Q: A glutamate sits on a helix of the target, with leucine, methionine and isoleucine side chains around it. The protein is unannotated, comes from an Actinomycetota bacterium, and may be represented here by just one domain.

The target sequence: MTAIAIDYGAVRIGVAREIAGTGMVAPLATVPPAEFESKLNEWIAEYGITEVYVGLPKSLSGAAGKQATVVSVWASELAKKYSSLNWYWVDERLTSVIAGRELSGMGKSTKEQRKIVDAYAAMLILEQAILQRDNEGVASAEIIE

The starting minibinder, 71 residues long: ESKREEIARAAEKIYRRKPIPGIDERQMRRYTENIREGRRSREVTLFIFLLAIYAADDDGDDARLYRRLLQ

Predicted structure:
């Protein structure tokens, strides 16, 4: 019914959601990894989450490859624990670059505004996932095991 | 009234009270029309995002409505 997207980071996880019935994406939250499961449980109850899209940088280099491994382990463990949800990978290489360029030069922000700023990459991940879903169907998405 | 229409109207009200640097009136009208019609684009996603930033600490009725509509 409602999808979310996740931009995993070691310090903060950015989250965006699909606004039910609109086709629009919106920022939902930015939380530390330690708080993510608690928030996910709240969002499942409140929004009826059915699909989770996780950004995966398909790296060809060392440091980025280590991040992809960390994200893969993290997401696979959650997908097993929350097996009633459908978990999918999204190639985020372009969305990370685009988010960095579009947010370049933003000035000071309040704490609440910063949470929204940190969720922008997740919005782009979800935008890409919905476009792919609408064009190719959910069956074409790469499943997280 | 559709949820897209409600979002577009709330977005317009917030913009008119606090115009976004770099987005003029003509662009704002184009983005809100795209929201009404369900037409997705990067510019619309960025517009929704920037208004969410403006609305985050805004106690006005239009900002509170906008935050609820995005939830």
């Amino acid at each position: 019914m409602t999808a979310i997207a996740i931009d995993y980071g070691a310090v903060r996880i950015g989250v965006a959601r699909e606004i039910a019935g609109t086709g629009m994406v919106a920022p939902l939250a930015t939380v530390p990894p330690a708080e993510f499961e608690s928030k996910l449980n709240e969002w499942i109850a409140e929004y009826g989450i059915t699909e989770v899209y996780v950004g995966l940088p398909k790296s060809l280099s060392g440091a980025a490859g280590k991040q992809a491994t960390v994200v893969s382990v993290w997401a696979s463990e959650l997908a097993k624990k929350y097996s009633s949800l459908n978990w999918y990978w999204v190639d985020e290489r372009l969305t990370s670059v685009i988010a960095g360029r579009e947010l370049s030069g933003m000035g000071k922000s309040t704490k609440e505004q910063r949470k929204i700023v940190d969720a922008y990459a997740a919005m782009l991940i979800l935008e890409q996932a919905i476009l792919q879903r609408d064009n190719e169907g959910v069956a074409s998405a790469e499943i997280i095991e | 009234e559709s949820k897209r229409e409600e979002i577009a109207r709330a977005a317009e009200k917030i913009y008119r009270r606090k115009p976004i640097p770099g987005i003029d009136e003509r662009q704002m009208r184009r983005y809100t029309e795209n929201i009404r019609e369900g037409r997705r684009s990067r510019e619309v996603t960025l517009f929704i995002f920037l208004l969410a930033i403006y609305a985050a600490d805004d106690d006005g009725d239009d900002a509170r409505l906008y935050r609820r509509l995005l939830q």

How are variants of this binder judged?

A: Each is made from the best design so far, the reference, and compared with it. Every structure and outcome is a computed view of the interface, with no measurement behind it.

Q: Take Lys3→Leu/Leu69→Met. Binder Lys3, in helix 1, rests on target Ile19 and Thr22, and binder Leu69, in helix 4, grazes that isoleucine. Would this variant bind weaker than the starting design, or stronger?

A: Weaker, the predictions say. Leu3 keeps only target Thr22, and Met69 merely brushes target Arg17 and Ile19. Leucine may lack lysine's reach.

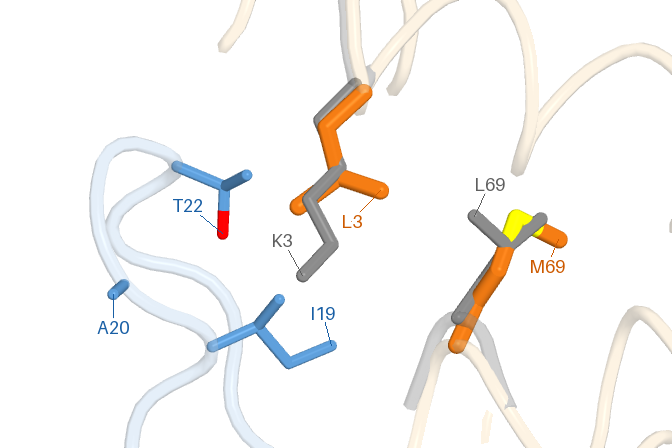
Lys3→Leu/Leu69→Met near target Ile19 and Thr22, with old side chains gray, new ones orange and target residues blue. In every panel, a dashed line is a polar contact in that particular model; some don't hold up in repeat predictions, and the text doesn't count them.

Q: Binder Arg42, in helix 3, contacts target Ile98 and Leu124 and salt-bridges Glu127. The binder's last residue, Gln71, makes a backbone hydrogen bond with target Arg17. Does Arg42→Lys/Gln71→Gly hurt binding?

A: Yes, predicted binding suffers badly. Both new residues make only glancing contacts, although binder Ile53 gains target Met106. Positive charge alone seems unable to reproduce arginine's fit, but the glycine may also contribute.

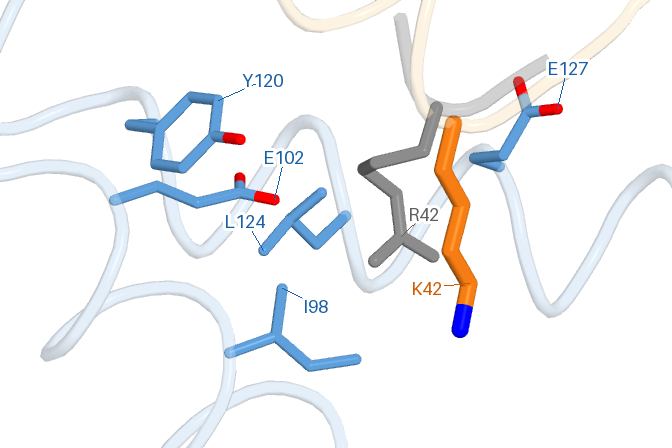
Arg42→Lys near target Ile98, Leu124 and Glu127.

Q: Binder loop residue Arg40 lies against target Gly23 and Ile130 and salt-bridges Asp134. In helix 3, binder Ala56 meets target Glu112 and Gln113. Does Arg40→Gln/Ala56→Asp compromise binding?

A: Yes, severely, as modelled. Gln40 shifts to target Met24, Asp56 shifts to target Ile116, and binder Asp57 stops packing against target Thr110. Losing the bridge and placing an acid near target Glu112 could both be costly.

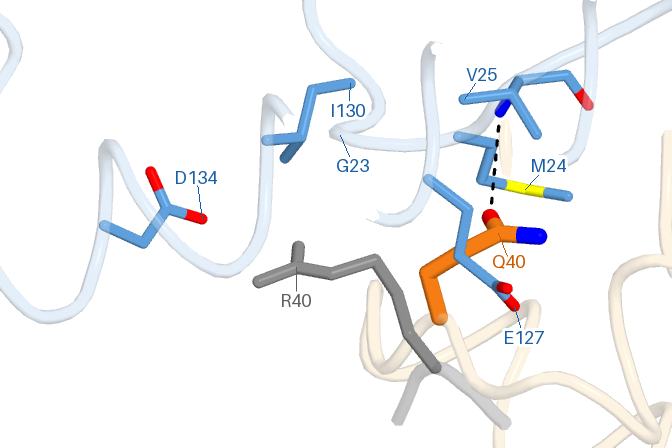
Arg40→Gln near target Met24, Ile130 and Asp134.

Q: Binder Met28, in helix 2, has no lasting target contact, while binder Leu46, in helix 3, leans on target Tyr120. Would Met28→Phe/Leu46→Arg bind weaker or stronger?

A: Stronger, by prediction, and it becomes the reference. Phe28 stays off the interface, and Arg46 only skims target Glu102 and Tyr120. Binder Thr45 gains target Val25, and binder Phe49 gains target Met106. Arginine may suit the nearby acid, but neither swap can take sole credit.

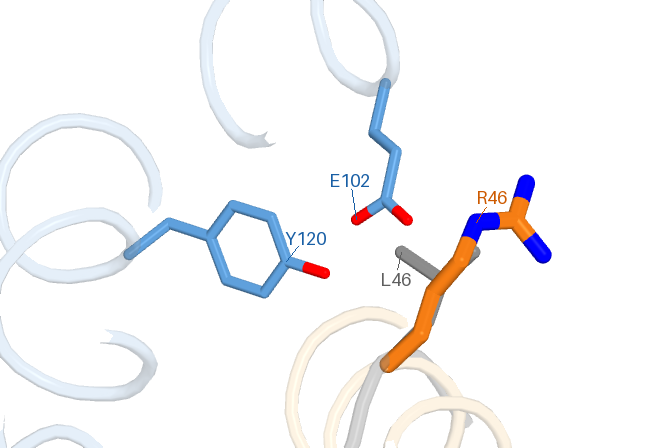
Leu46→Arg near target Glu102 and Tyr120.

Q: Binder Ile7, in helix 1, touches target Ile19, and binder Ala52, in helix 3, touches target Ile116. Does Ile7→Phe/Ala52→Leu hurt binding?

A: Yes, a large loss is predicted. Phe7 moves to target Met24, Leu52 adds target Pro27, and binder Ile53 loses target Val117. The combined bulk may shift how helix 3 sits.

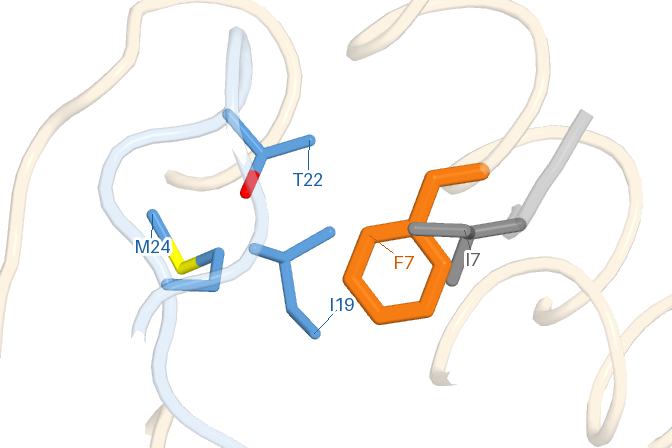
Ile7→Phe near target Ile19, Thr22 and Met24.

Q: Ile7→Val/Arg42→Glu changes the binder's partners for target Ile19 and Glu127. Does it compromise binding relative to the reference?

A: Yes, computed binding is weaker. Val7 holds no stable contact, and Glu42 hardly reaches target Glu127, although binder Arg46 now salt-bridges target Glu102. Valine is probably too short, and the new acid probably repels the target's.

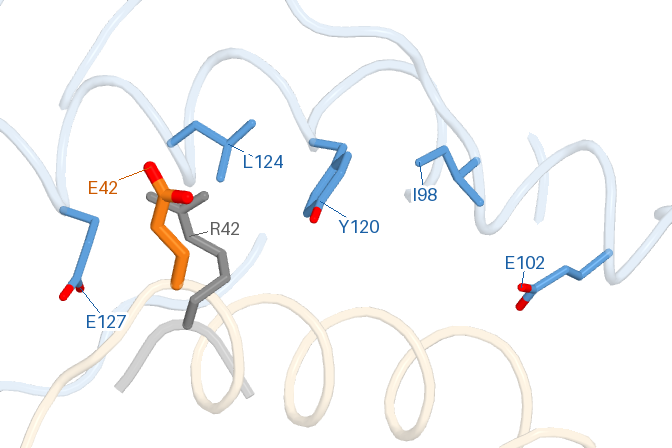
Arg42→Glu near target Glu102, Leu124 and Glu127.

Q: In helix 3, binder Thr45 touches target Val25 and Met123 and hydrogen-bonds to Glu127. Binder Ile53 lies against target Gln113, Ile116 and Val117. Would Thr45→Glu/Ile53→Ser bind weaker or stronger?

A: Far weaker is the expectation. The binder cannot be placed reliably, so its new contacts are unknown. Plausibly, an acid beside target Glu127 and a small polar residue on a hydrophobic patch are both poor matches.

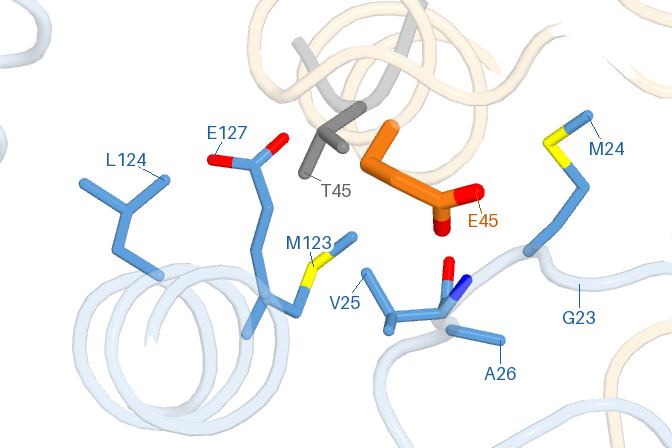
Thr45→Glu, with the variant overlaid on the reference pose, near target Val25, Met123 and Glu127.

Q: Arg40→Phe/Thr45→Asn replaces the binder residues that pair with target Asp134 and Glu127. Does it hurt binding?

A: Yes, heavily, in the prediction. Phe40 touches target Gly23 and Met24 but cannot form a salt bridge. Asn45 keeps the hydrogen bond without threonine's packing, which suggests that this bond cannot make up for the surrounding losses.

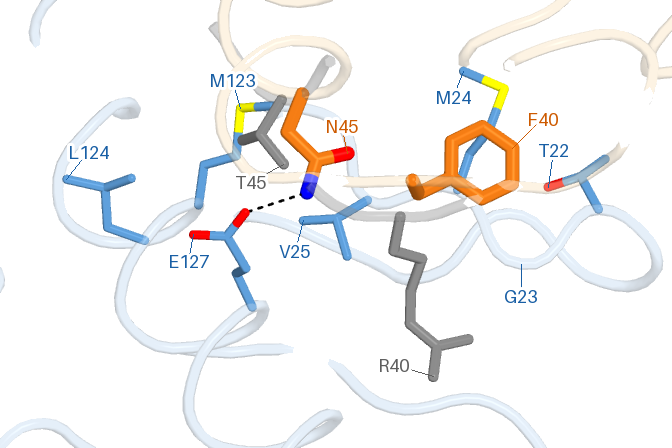
Arg40→Phe/Thr45→Asn near target Gly23, Met24 and Glu127.

Q: What about Arg42→Ala/Ala56→Leu? The arginine spans target Ile98, Leu124 and Glu127, and the old alanine meets target Glu112 and Gln113. Is binding compromised?

A: Yes, modelled binding falls sharply. Ala42 retains only a backbone hydrogen bond to target Glu127. Leu56 contacts target Glu112 and Ile116, while binder Ile53 loses target Val117 and its backbone bond to Gln113. Helix 3 may be underfilled at one end and crowded at the other.

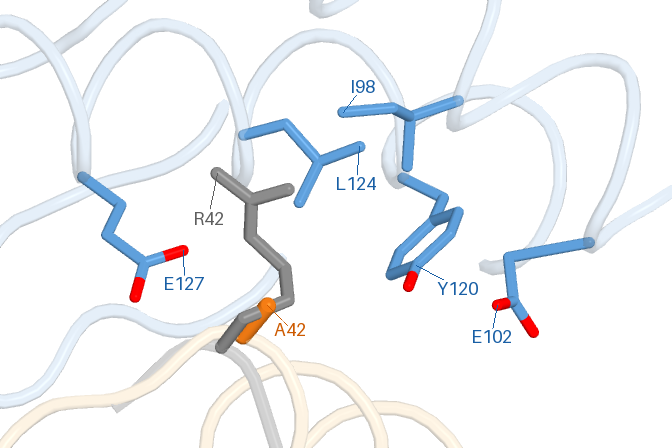
Arg42→Ala near target Ile98, Leu124 and Glu127.

Q: Midway along helix 3, binder Ile48 touches target Met24, and binder Phe49 nestles among target Leu103, Met106, Ile116, Val117, Tyr120 and Met123. Would Ile48→Phe/Phe49→Gly bind weaker or stronger?

A: Much weaker, as computed. Phe48 still meets target Met24, but Gly49 only brushes target Pro27, Tyr120 and Met123. Removing the ring likely leaves a hydrophobic pocket empty, and a ring next door does not refill it.

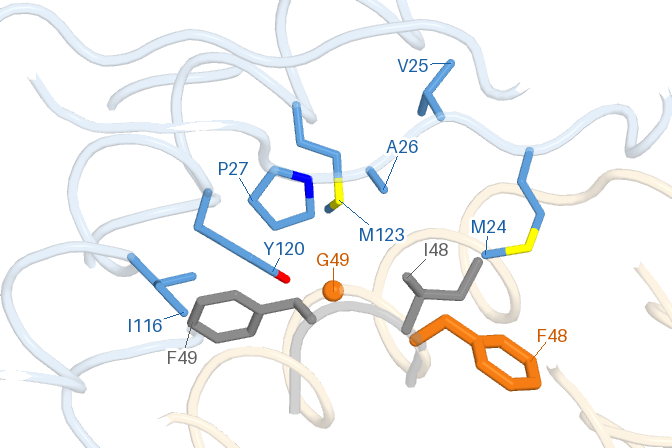
Ile48→Phe/Phe49→Gly near target Met24, Ile116, Tyr120 and Met123.

Q: Binder Leu70, in helix 4, rests on target Ala26 and makes a backbone hydrogen bond with Arg17. Binder Ile7 still meets target Ile19. Does Ile7→Glu/Leu70→Lys hurt binding?

A: Yes, it is predicted to hurt greatly, and no dependable arrangement of the complex emerges. Both swaps put charges where nonpolar side chains meet, and shedding water there is probably expensive.

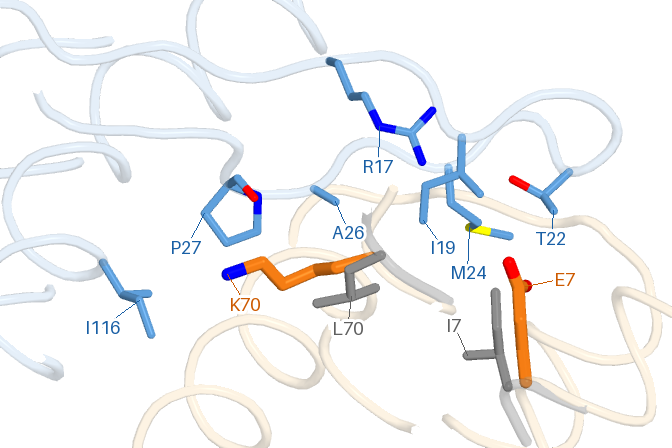
Ile7→Glu/Leu70→Lys, with the variant overlaid on the reference pose, near target Arg17, Ile19 and Ala26.

Q: Does Ile7→Met/Arg40→Glu, at the binder's contacts with target Ile19 and Asp134, compromise binding?

A: Yes, the predicted drop is large. Met7 finds no steady partner, Glu40 only grazes target Met24, and binder Thr45 loses target Val25. Charge reversal may push the loop from target Asp134, and flexible methionine may settle less well than isoleucine.

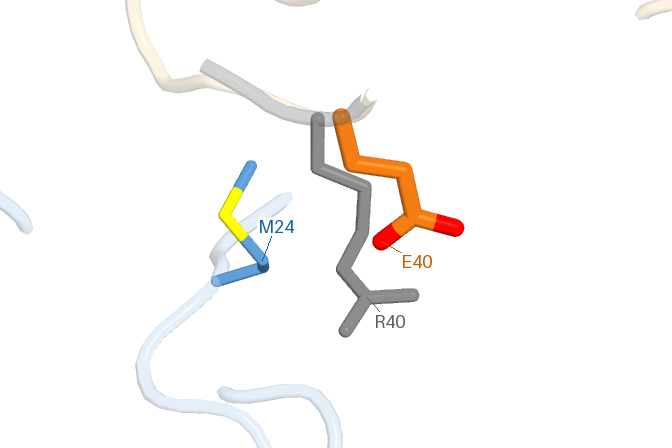
Arg40→Glu near target Met24, with the old binder overlaid on the new pose.

Q: Binder Ile7 sits against target Ile19, and binder Arg46 lightly meets target Glu102 and Tyr120. Would Ile7→Gln/Arg46→Tyr bind weaker than the reference, or stronger?

A: Far weaker, by prediction. Gln7 scarcely reaches target Ile19. Tyr46 settles against target Tyr120, but binder Ile53 loses target Val117. The aromatic contact apparently cannot offset a polar group on a nonpolar spot, the loss of a positive charge near target Glu102, or both.

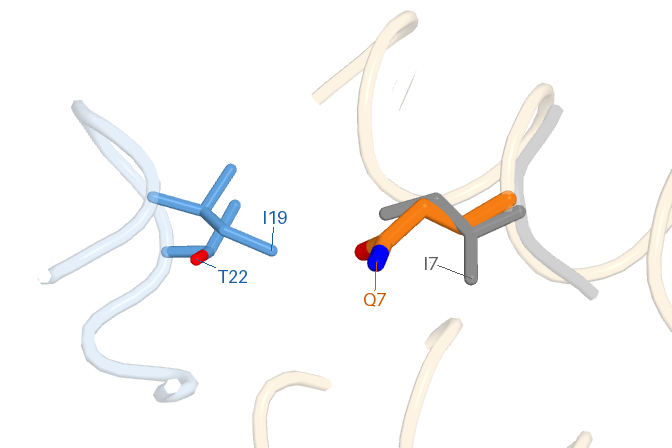
Ile7→Gln near target Ile19 and Thr22.

Q: Asn34→His/Arg40→Glu replaces a binder helix 2 residue that skims target Met24, along with the arginine that bridges to target Asp134. Does it hurt binding?

A: Yes, it does, according to the prediction. His34 skims the same methionine, while Glu40 lies against target Glu127. Trading a salt bridge for neighbouring like charges is the likely cost.

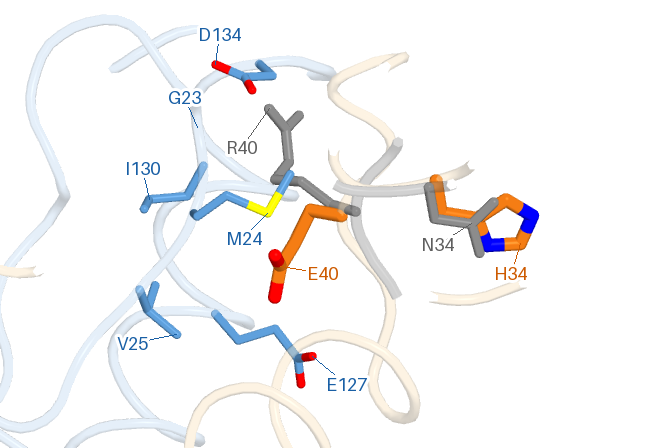
Asn34→His/Arg40→Glu near target Met24, Glu127 and Asp134.

Q: Arg40→Tyr/Ile48→Tyr puts one ring where the binder's loop meets target Gly23, Ile130 and Asp134, and another where helix 3 meets target Met24. Does it compromise binding?

A: Yes, expected binding is much poorer, and the binder's position is too uncertain to read contacts from. Tyrosine cannot supply the salt bridge, and two broad rings may crowd the target strand around Met24.

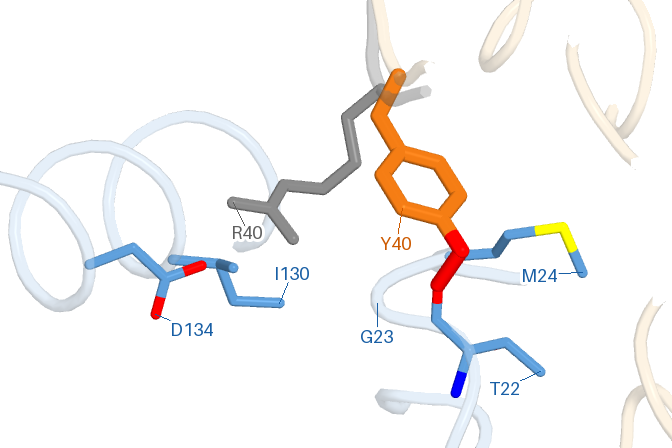
Arg40→Tyr near target Gly23, Ile130 and Asp134.

Q: Binder loop residue Arg39 grazes target Met24, and binder Phe49 fills the pocket between target Leu103 and Met123. Would Arg39→Tyr/Phe49→Ile bind weaker or stronger?

A: Much weaker, as modelled. Tyr39 has no lasting contact. Ile49 keeps target Ile116, Tyr120 and Met123 but loses Leu103, Met106 and Val117, and binder Ala52 and Ala56 lose their packing too. The pocket seems to need the ring's size and shape as well as its hydrophobicity.

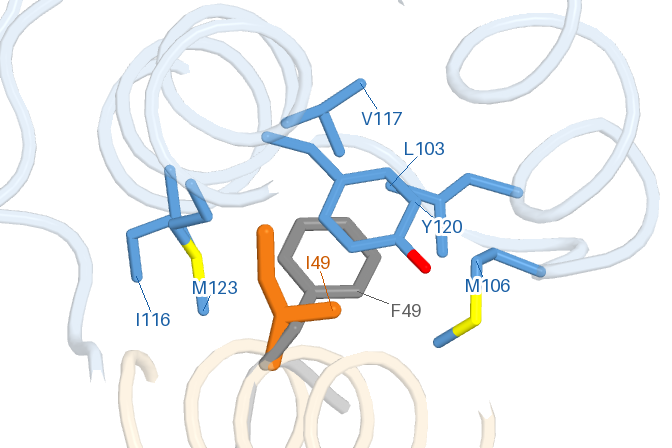
Phe49→Ile near target Leu103, Met106, Val117 and Tyr120.

Q: In the reference, binder Ile7 touches target Ile19, and binder Arg42 contacts target Ile98 and Leu124 while bridging to Glu127. Does Ile7→Phe/Arg42→His hurt binding?

A: No, it is predicted to help, and this variant becomes the reference. Phe7 rests on target Ile19. His42 keeps target Leu124 and hydrogen-bonds to both Glu102 and Glu127, and binder Leu70 gains target Pro27. Histidine's two ring nitrogens may suit the gap between those acids, though the swaps are not separated. Phe7 fares badly alongside Ala52→Leu, which suggests that the leucine, or that pairing, is the trouble there.

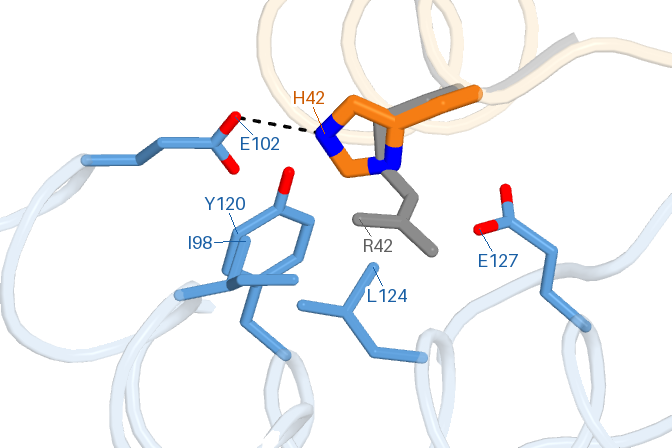
Arg42→His near target Glu102, Leu124 and Glu127.

Q: Binder Arg4, in helix 1, leans on target Thr22, and binder Leu69 now makes a backbone hydrogen bond with target Arg17. Does Arg4→Ser/Leu69→Phe compromise binding?

A: No, it is a computed improvement and becomes the reference. Ser4 hydrogen-bonds to the backbone of target Gly21, and Phe69 keeps the bond to target Arg17. Binder Phe7 adds target Thr22 and Met24, while binder Lys3 moves from target Thr22 to Gly21. The small serine may let helix 1 sit closer to this loop. The contacts do not show what the new ring contributes.

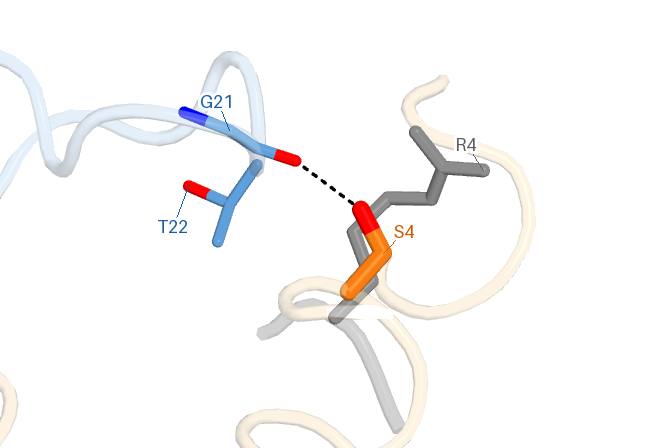
Arg4→Ser near target Gly21 and Thr22.

Q: Which design is best overall?

A: That last variant, which carries Arg4→Ser/Ile7→Phe/Met28→Phe/Arg42→His/Leu46→Arg/Leu69→Phe. It is predicted to bind far better than the starting design, and its interface is modelled with confidence.

Its sequence: ESKSEEFARAAEKIYRRKPIPGIDERQFRRYTENIREGRRSHEVTRFIFLLAIYAADDDGDDARLYRRFLQ

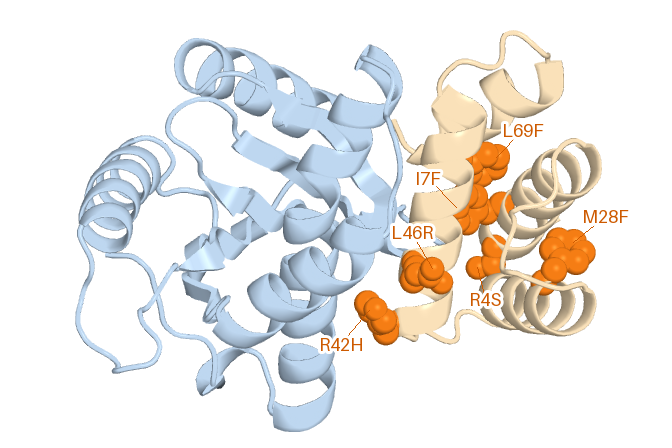
The whole final complex, with the target pale blue, the binder pale orange and side chains that differ from the start as orange spheres.

Q: What does this target want from a binder?

A: The predictions favor an interface built on binder helix 3. Its Phe49 fills the target's hydrophobic pocket, flanked by nonpolar Ile48 and Ile53, with small alanines at 52 and 56. The target's acids call for well-fitted partners: binder His42 between target Glu102 and Glu127, binder Thr45 packing and hydrogen-bonding at target Glu127, and binder Arg40 bridging to target Asp134.

At the edges, they favor binder Phe7 against target Ile19, a small hydrogen-bond donor at binder position 4, and binder Leu70 on target Ala26 and Pro27, with backbone bonds from the binder's tail to target Arg17.

They disfavor replacing binder Arg40, shrinking Phe49, adding bulk at 52 or 56, facing the target's acids with more acids, and putting polar or charged groups at binder positions 7, 53 or 70. Because every variant pairs two swaps, each of these single-position preferences is an inference.